# Substitutions in a minibinder for an ESAT-6-like protein

The target is an ESAT-6-like protein from Dactylosporangium.

Target sequence: MDDTLVVNFAAMDHAGQSIQSALNTLNARLDEVTQLGRRLTAGWQGESREAYAARQANWERAGADLAATLREIKVALDESMRRYLETEQRNRHLFPQR

Starting binder sequence: DVERVKRLVRYIARRSARVMELTEGLVDAIPDSKELKAQKKELKRQGRRLRKVLRKAYRLEKKGERADKRFEDLDDERTGRGRHHHHR

Folding the sequences together gives this model.
């Protein structure tokens, strides 16, 4: 029982750290593409500039949706770990040491 | 709960595929001209870096599919025929 809970906590913590790392990396890559688009459209002439800008707006929305999903999973994992810690704290109060 | 996390994981795969598709569309929207050659090359490079992150998300869904497939194979393996190719 306790070993199972410890293994599940370590797995959740590892998954949470992996999700946070992926979220940070994703946001950095999205920002790099966004900044490239700003430089492109600042110096770009012609009708194809507007087509690129429209594509980039859709792209930014899709990136935001993905980042939001990763963040929701991180929040769910953090909540599960918090509840695990509350259970551990409650169990300690049931068996106090003098 | 478990079902919410499963649903979110499936959303990751779908949204990752959408981002990859739209990234290729950004590259394609840049004309092949001398004035934009460097920027198009840089976007291709940044697209590869982004794809590496998205492959991690895709692998999370594929791990779930392989776990389900493995469970199905174990049930069906009572016949002893899963992927053995055959008679050759």
């Amino acid at each position: 029982m306790d070993d199972t809970l410890v293994v599940n906590f370590a797995a959740m913590d590892h998954a949470g750290q992996s999700i946070q790392s992926a979220l940070n990396t994703l946001n950095a890559r999205l920002d790099e593409v966004t900044q490239l688009g700003r430089r492109l459209t600042a110096g770009w002439q012609g009708e194809s500039r507007e087509a690129y800008a429209a594509r980039q707006a859709n792209w930014e929305r899709a990136g935001a949706d993905l980042a939001a999903t990763l963040r929701e999973i991180k929040v769910a994992l953090d909540e599960s770990m918090r509840r695990y810690l509350e259970t551990e704290q409650r169990n300690r109060h049931l068996f106090p040491q003098r | 709960d478990v079902e919410r996390v499963k649903r979110l994981v499936r959303y990751i795969a779908r949204r990752s595929a959408r981002v990859m598709e739209l990234t290729e569309g950004l590259v394609d929207a840049i004309p092949d001209s001398k004035e934009l050659k460097a920027q198009k090359k840089e976007l291709k490079r940044q697209g590869r870096r982004l794809r590496k992150v998205l492959r991690k998300a895709y692998r999370l869904e594929k791990k779930g599919e392989r776990a389900d497939k493995r469970f199905e194979d174990l049930d069906d393996e009572r016949t002893g025929r899963g992927r053995h190719h055959h008679h050759r």

Every structure and binding effect described here is predicted by computation, not measured.

## 1. What do p.Leu26Pro and p.Leu54Val do?

Leu26, in the binder's first helix, nestles against target Tyr52, Arg55, Gln56 and Trp59. Leu54, in its second helix, only grazes target Leu66.

Result: The modelled interface deteriorates sharply, and the starting design remains the running best. No reliable bound arrangement emerges. Proline probably disrupts the helix and removes leucine's packing, although the valine may contribute.

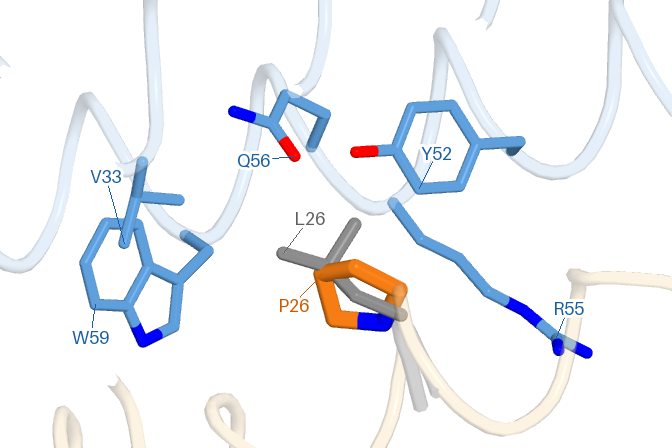
The p.Leu26Pro site near target Tyr52, Arg55, Gln56 and Trp59, with the old side chain gray, the new one orange and target residues blue. In every panel, a dashed line is a polar contact in that particular model; some don't hold up in repeat predictions, and the text doesn't count them.

## 2. How do p.Leu22Tyr and p.Gln46His fare?

Binder Leu22, in the first helix, rests on target Asn58 and Trp59. Gln46, in the second, meets target Glu32.

Result: Predicted affinity is essentially unchanged, and neither substitution is kept. Tyr22 also reaches target Ala62, while His46 hydrogen-bonds to target Glu32 and touches Val33. Extra contacts need not bring a net benefit.

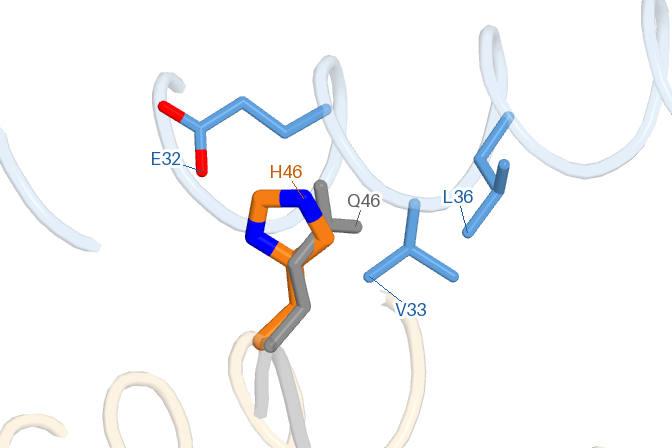
The p.Gln46His site beside target Glu32, Val33 and Leu36.

## 3. What if p.Leu22Tyr comes with p.Arg49Val?

The leucine against target Asn58 and Trp59 changes again. Binder Arg49, in the second helix, lies against target Arg29 despite their shared positive charge.

Result: The modelled interaction gets weaker, so the pair is dropped. Tyr22 again reaches target Ala62 and Val49 still touches Arg29, but binder Val53 loses target Leu26. Valine's branched side chain may suit the helix poorly, though its effect is not isolated.

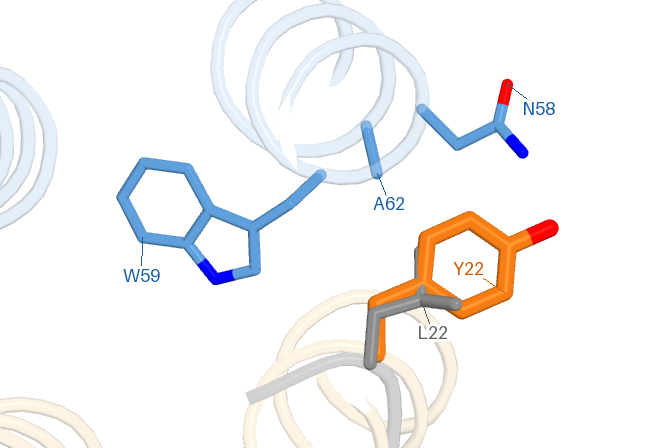
The p.Leu22Tyr site with target Asn58, Trp59 and Ala62.

## 4. What does p.Tyr11Arg do?

Binder Tyr11, in the first helix, makes only glancing contact with target Thr69.

Result: Predicted affinity increases, and this design becomes the running best. Arg11 settles against Thr69. Its flexible stem may fit better than a rigid ring, and its positive tip plausibly suits nearby target Glu72.

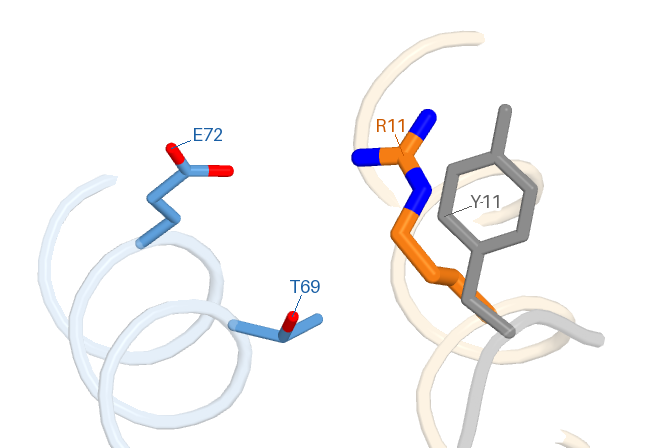
The p.Tyr11Arg site near target Thr69 and Glu72.

## 5. What follows from p.Glu61Ala and p.Phe71Leu?

Glu61 and Phe71 both belong to the binder's second helix, and neither touches the target consistently.

Result: The modelled interface improves greatly, and both substitutions join Arg11 in the running best. Leu71 sits among target Asn8, Phe9, Met12 and Tyr84, while Ala61 brushes target Ile19 and Ile73. Elsewhere, binder Arg4 gains a salt bridge to target Glu79.

Leucine may fit this largely hydrophobic patch better than phenylalanine, and alanine may spare the cost of placing a charge near nonpolar side chains. Neither can be credited alone.

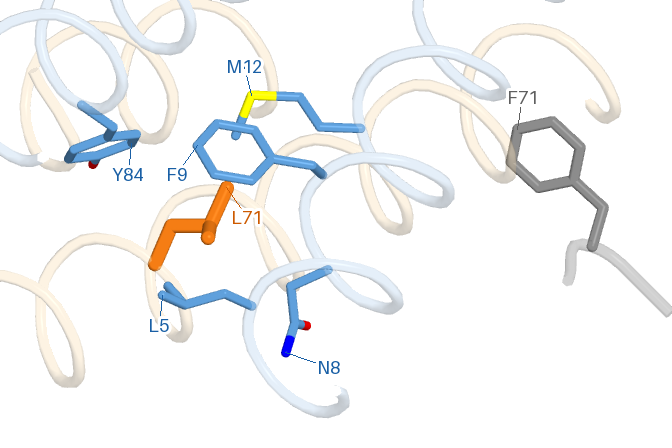
The p.Phe71Leu site among target Asn8, Phe9, Met12 and Tyr84, with the old binder overlaid on the new pose.

## 6. How do p.Glu72Asp and p.Arg78Glu compare?

Late in the second helix, binder Glu72 skims target Tyr84. Binder Arg78 forms a salt bridge with target Asp2 and leans on Leu5.

Result: The modelled interaction holds steady, and the running best stands. Asp72 rests on target Tyr84. Glu78 gives up the salt bridge and approaches the like-charged target Glu88, but a hydrogen bond to target Asn91 may compensate.

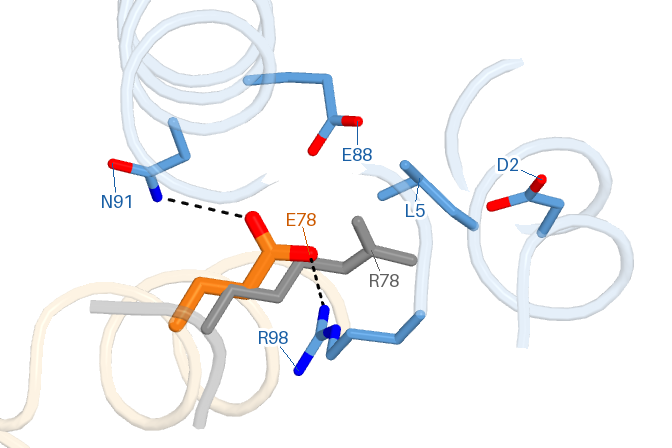
The p.Arg78Glu site with target Asp2, Leu5, Glu88 and Asn91.

## 7. What happens with p.Val5Ile and p.Thr23His?

In the binder's first helix, Val5 touches target Ile73 and Leu77, and Thr23 hydrogen-bonds to target Trp59.

Result: Predicted affinity stays about level, so neither is carried forward. Ile5 adds target Ala76, and His23 keeps the Trp59 bond while reaching target Val33. Both seem to preserve their predecessors' roles.

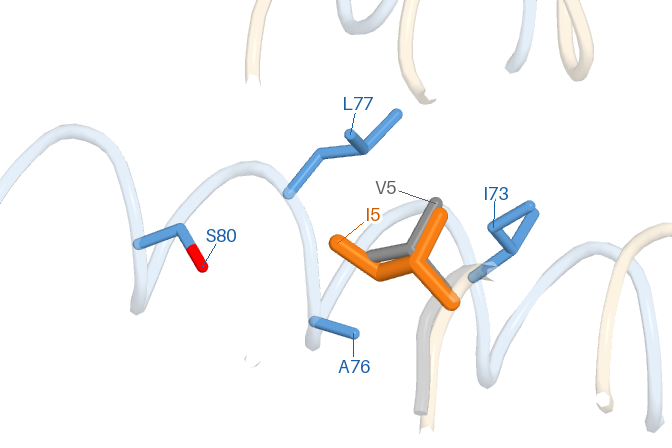
The p.Val5Ile site beside target Ile73, Ala76 and Leu77.

## 8. What comes of p.Gln39Phe and p.Ala67Leu?

Along the binder's second helix, Gln39 lies on target Leu36 and Leu40, and Ala67 on target Ala11 and Met12.

Result: Little changes in the quality of the modelled interface, and the design is set aside. Phe39 adds target Arg39, and Leu67 keeps alanine's partners. Lost packing at binder Val5, Leu43 and Gln46 may offset any gain.

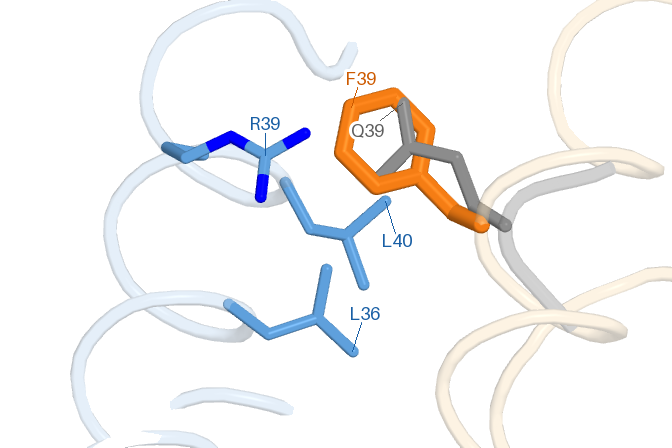
The p.Gln39Phe site against target Leu36, Arg39 and Leu40.

## 9. What is the effect of p.Ser16Thr and p.Arg49Ala?

Binder Ser16, in the first helix, scarcely reaches target Leu66. In the running best, Arg49 lies against target Arg29 and also forms a salt bridge with Glu32.

Result: Predicted affinity hardly moves, and neither is kept. Thr16 stays marginal, and Ala49 still touches Arg29. Losing a repulsion and an attraction together may balance out, and alanine suits a helix better than the valine of design 3.

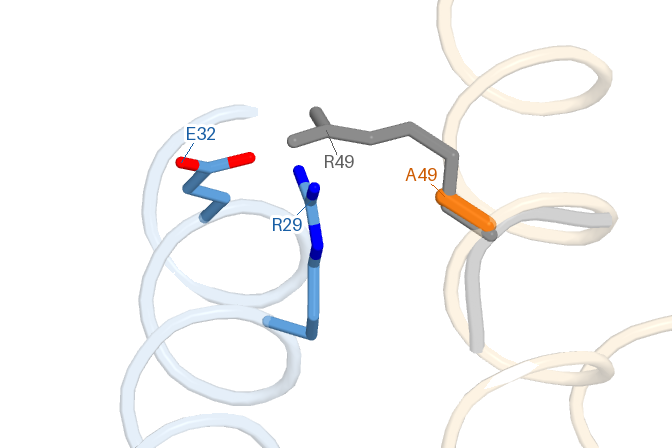
The p.Arg49Ala site facing target Arg29 and Glu32.

## 10. Where do p.Ala29Ile and p.Ala67Gln lead?

Binder Ala29, at the end of the first helix, touches target Tyr52. Binder Ala67 sits against target Ala11 and Met12.

Result: The modelled interaction is about as strong as before, leaving the running best in place. Ile29 adds target Ala51 and Arg55, and Gln67 hydrogen-bonds to target Asn8. Packing lost at binder Val5 and Leu60 may cancel these additions.

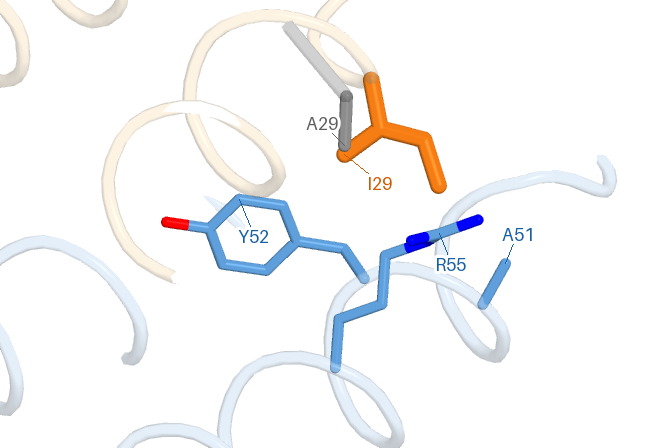
The p.Ala29Ile site near target Ala51, Tyr52 and Arg55.

## 11. What do p.Arg11Ser and p.Val19Phe do together?

Binder Arg11 now combines its contact on target Thr69 with a salt bridge to Glu72. Farther along the first helix, Val19 meets target Ala62 and Leu66.

Result: There is no clear shift in predicted affinity, and the pair is not retained. Ser11 loses the salt bridge, while Phe19 extends to target Leu30, Trp59 and Gly63. The ring's broader packing may make up for the missing arginine.

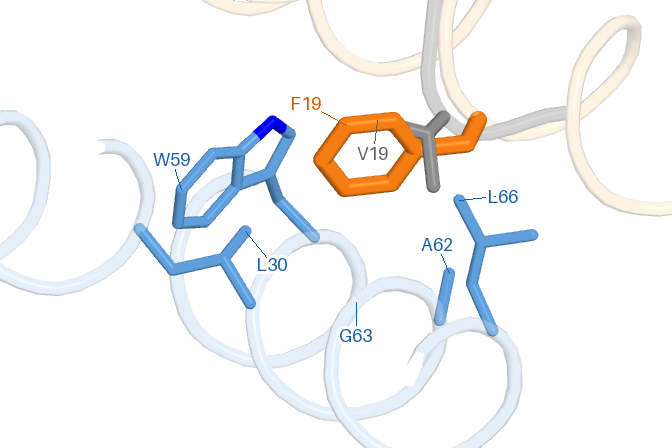
The p.Val19Phe site among target Leu30, Trp59, Ala62 and Leu66.

## 12. How do p.Arg4Asn and p.Leu71Tyr play out?

Binder Arg4, early in the first helix, touches target Ala76 and pairs with Glu79. Binder Leu71 occupies the patch of target Asn8, Phe9, Met12 and Tyr84.

Result: The modelled interface is comparable, and neither is adopted. Asn4 loses the salt bridge. Tyr71 keeps target Phe9 and Tyr84, trading Asn8 and Met12 for Leu5 and a hydrogen bond to Glu88. The patch apparently can accommodate a ring, so size alone seems unlikely to explain design 5.

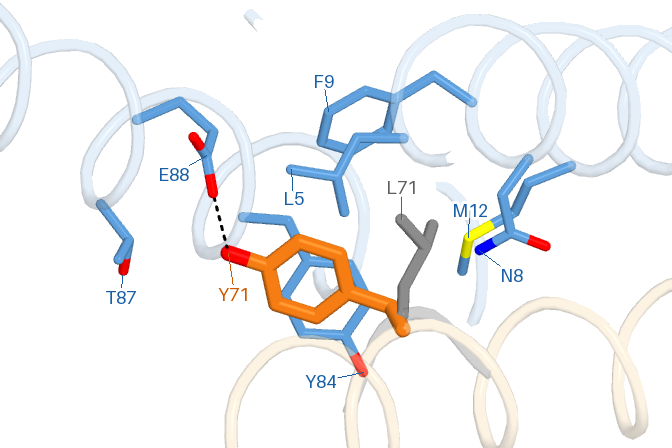
The p.Leu71Tyr site with target Leu5, Phe9, Tyr84 and Glu88.

## 13. What about p.Asp1Met and p.Asp75Phe?

The backbone of binder Asp1 hydrogen-bonds to target Ser80. Asp75, in the second helix, just brushes target Thr87.

Result: Predicted affinity remains similar, and the running best is unchanged. Met1 lies on target Ser80 and Arg83, while Phe75 spreads across target Leu5, Phe9, Tyr84, Thr87 and Glu88. The contacts do not explain why this brings no gain.

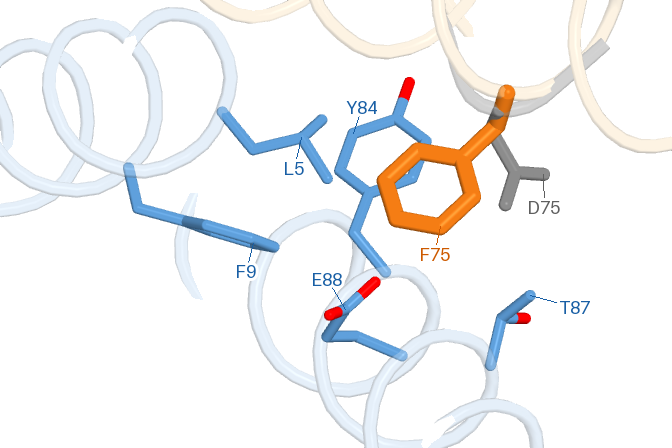
The p.Asp75Phe site near target Leu5, Phe9, Tyr84 and Thr87.

## 14. How does p.Gly25Ile fare?

Binder Gly25, in the first helix, has no side chain and hardly meets target Arg55.

Result: The modelled interaction stays much the same, so glycine remains. Ile25 rests against Arg55, but the distant salt bridge between binder Arg4 and target Glu79 disappears, possibly offsetting the new packing.

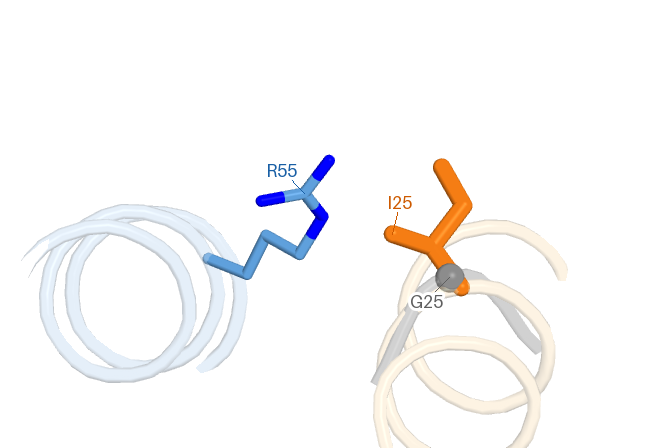
The p.Gly25Ile site beside target Arg55.

## 15. What happens with p.Ile12Phe and p.Thr23Ile?

In the first helix, binder Ile12 contacts target Thr69, Leu70 and Ile73. Binder Thr23 supplies the hydrogen bond to target Trp59.

Result: Predicted affinity is roughly unchanged, and the design is set aside. Phe12 adds target Leu66, while Ile23 exchanges the hydrogen bond for contact with target Val33. A gain and a loss may be cancelling.

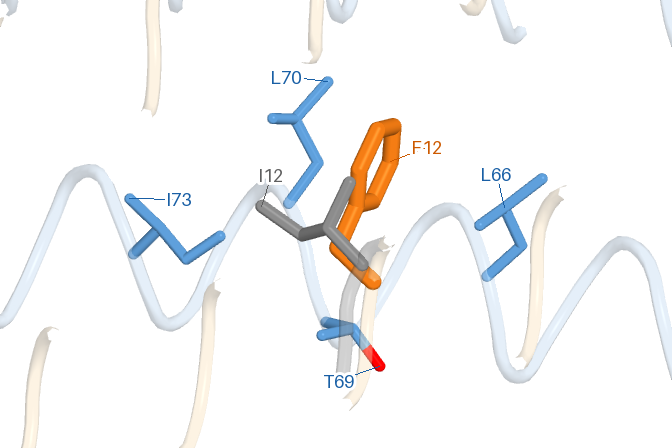
The p.Ile12Phe site against target Leu66, Thr69, Leu70 and Ile73.

## 16. What follows from p.Leu22Glu and p.Ala67Thr?

Both substitutions replace nonpolar binder residues with polar ones: Leu22 touches target Asn58 and Trp59, and Ala67 touches target Ala11 and Met12.

Result: The modelled interface neither improves nor deteriorates appreciably, and neither is kept. Glu22 retains Trp59 but loses Asn58, while Thr67 keeps alanine's partners. These positions may be exposed enough for polar groups to stay in water.

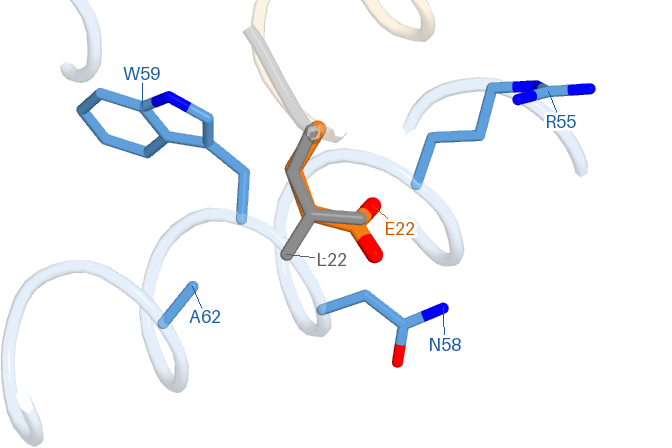
The p.Leu22Glu site near target Arg55, Asn58, Trp59 and Ala62.

## 17. What is the effect of p.Arg15His?

Binder Arg15, in the first helix, lies along target Asp65 and Leu66, hydrogen-bonding to Thr69 and the Asp65 backbone.

Result: The modelled interaction keeps about the same strength, and arginine stays. His15 preserves the packing without the hydrogen bonds, suggesting that they add little over bonds to water.

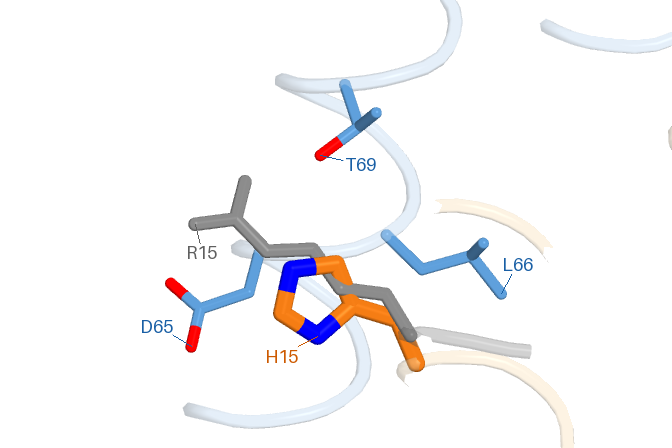
The p.Arg15His site with target Asp65, Leu66 and Thr69.

## 18. What if p.Ile12Phe comes with p.Asp75Val?

Binder Ile12 sits on target Thr69, Leu70 and Ile73, while binder Asp75 only skims target Thr87.

Result: Predicted affinity increases, and both substitutions enter the running best. Phe12 gains target Leu66 and lets go of Ile73, and Val75 fits against target Tyr84 and Thr87. Better nonpolar packing is a plausible cause, but neither substitution is isolated. Phe12 brings no gain alongside Ile23 in design 15, nor does a hydrophobic Phe75 in design 13, so size and pairing may matter.

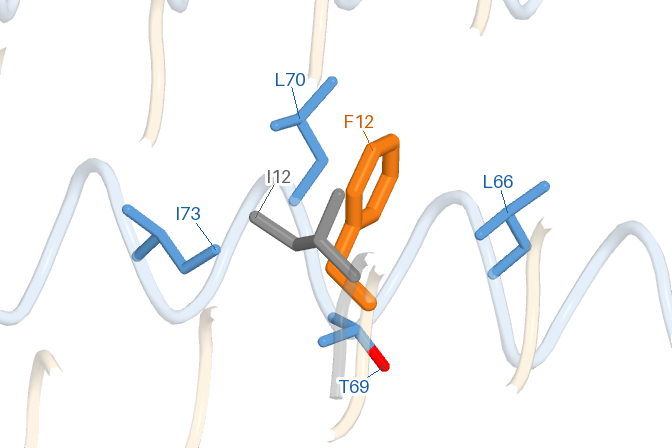
The p.Ile12Phe site beside target Leu66, Thr69, Leu70 and Ile73.

## What this target wants from a binder

Design 18 is the best overall, carrying p.Tyr11Arg, p.Ile12Phe, p.Glu61Ala, p.Phe71Leu and p.Asp75Val. Its interface is modelled with confidence, and its predicted affinity is far above that of the start.

Final binder sequence: DVERVKRLVRRFARRSARVMELTEGLVDAIPDSKELKAQKKELKRQGRRLRKVLRKAYRLAKKGERADKRLEDLVDERTGRGRHHHHR

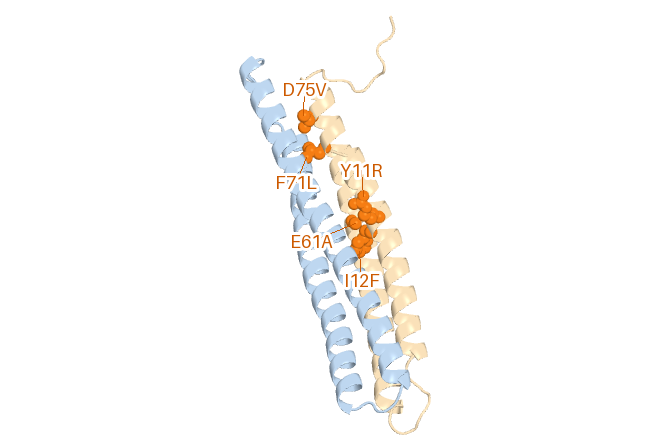
The whole final complex, with the target pale blue, the binder pale orange and side chains that differ from the start as orange spheres.

The predictions favor a long, mostly hydrophobic face spanning both binder helices. In the first, Phe12 and Val19 cover target Leu66, while Leu26 lies against target Tyr52 and Trp59. In the second, Leu43 meets target Val33 and Leu36, and Leu71 and Val75 flank target Tyr84. The largest predicted gain pairs Leu71 with a small, uncharged alanine at position 61. Among charged residues, arginine at binder position 11, near target Glu72, has the clearest support.

Binder positions 22 and 67 appear to tolerate varied side chains, and extra bulk at 25, 29 or 39 shows no predicted benefit in the designs tried. The predictions argue most strongly against proline at 26 combined with valine at 54, and more mildly against valine at 49 combined with tyrosine at 22. Overall, they favor intact helices and well-fitted nonpolar side chains over simply adding contacts.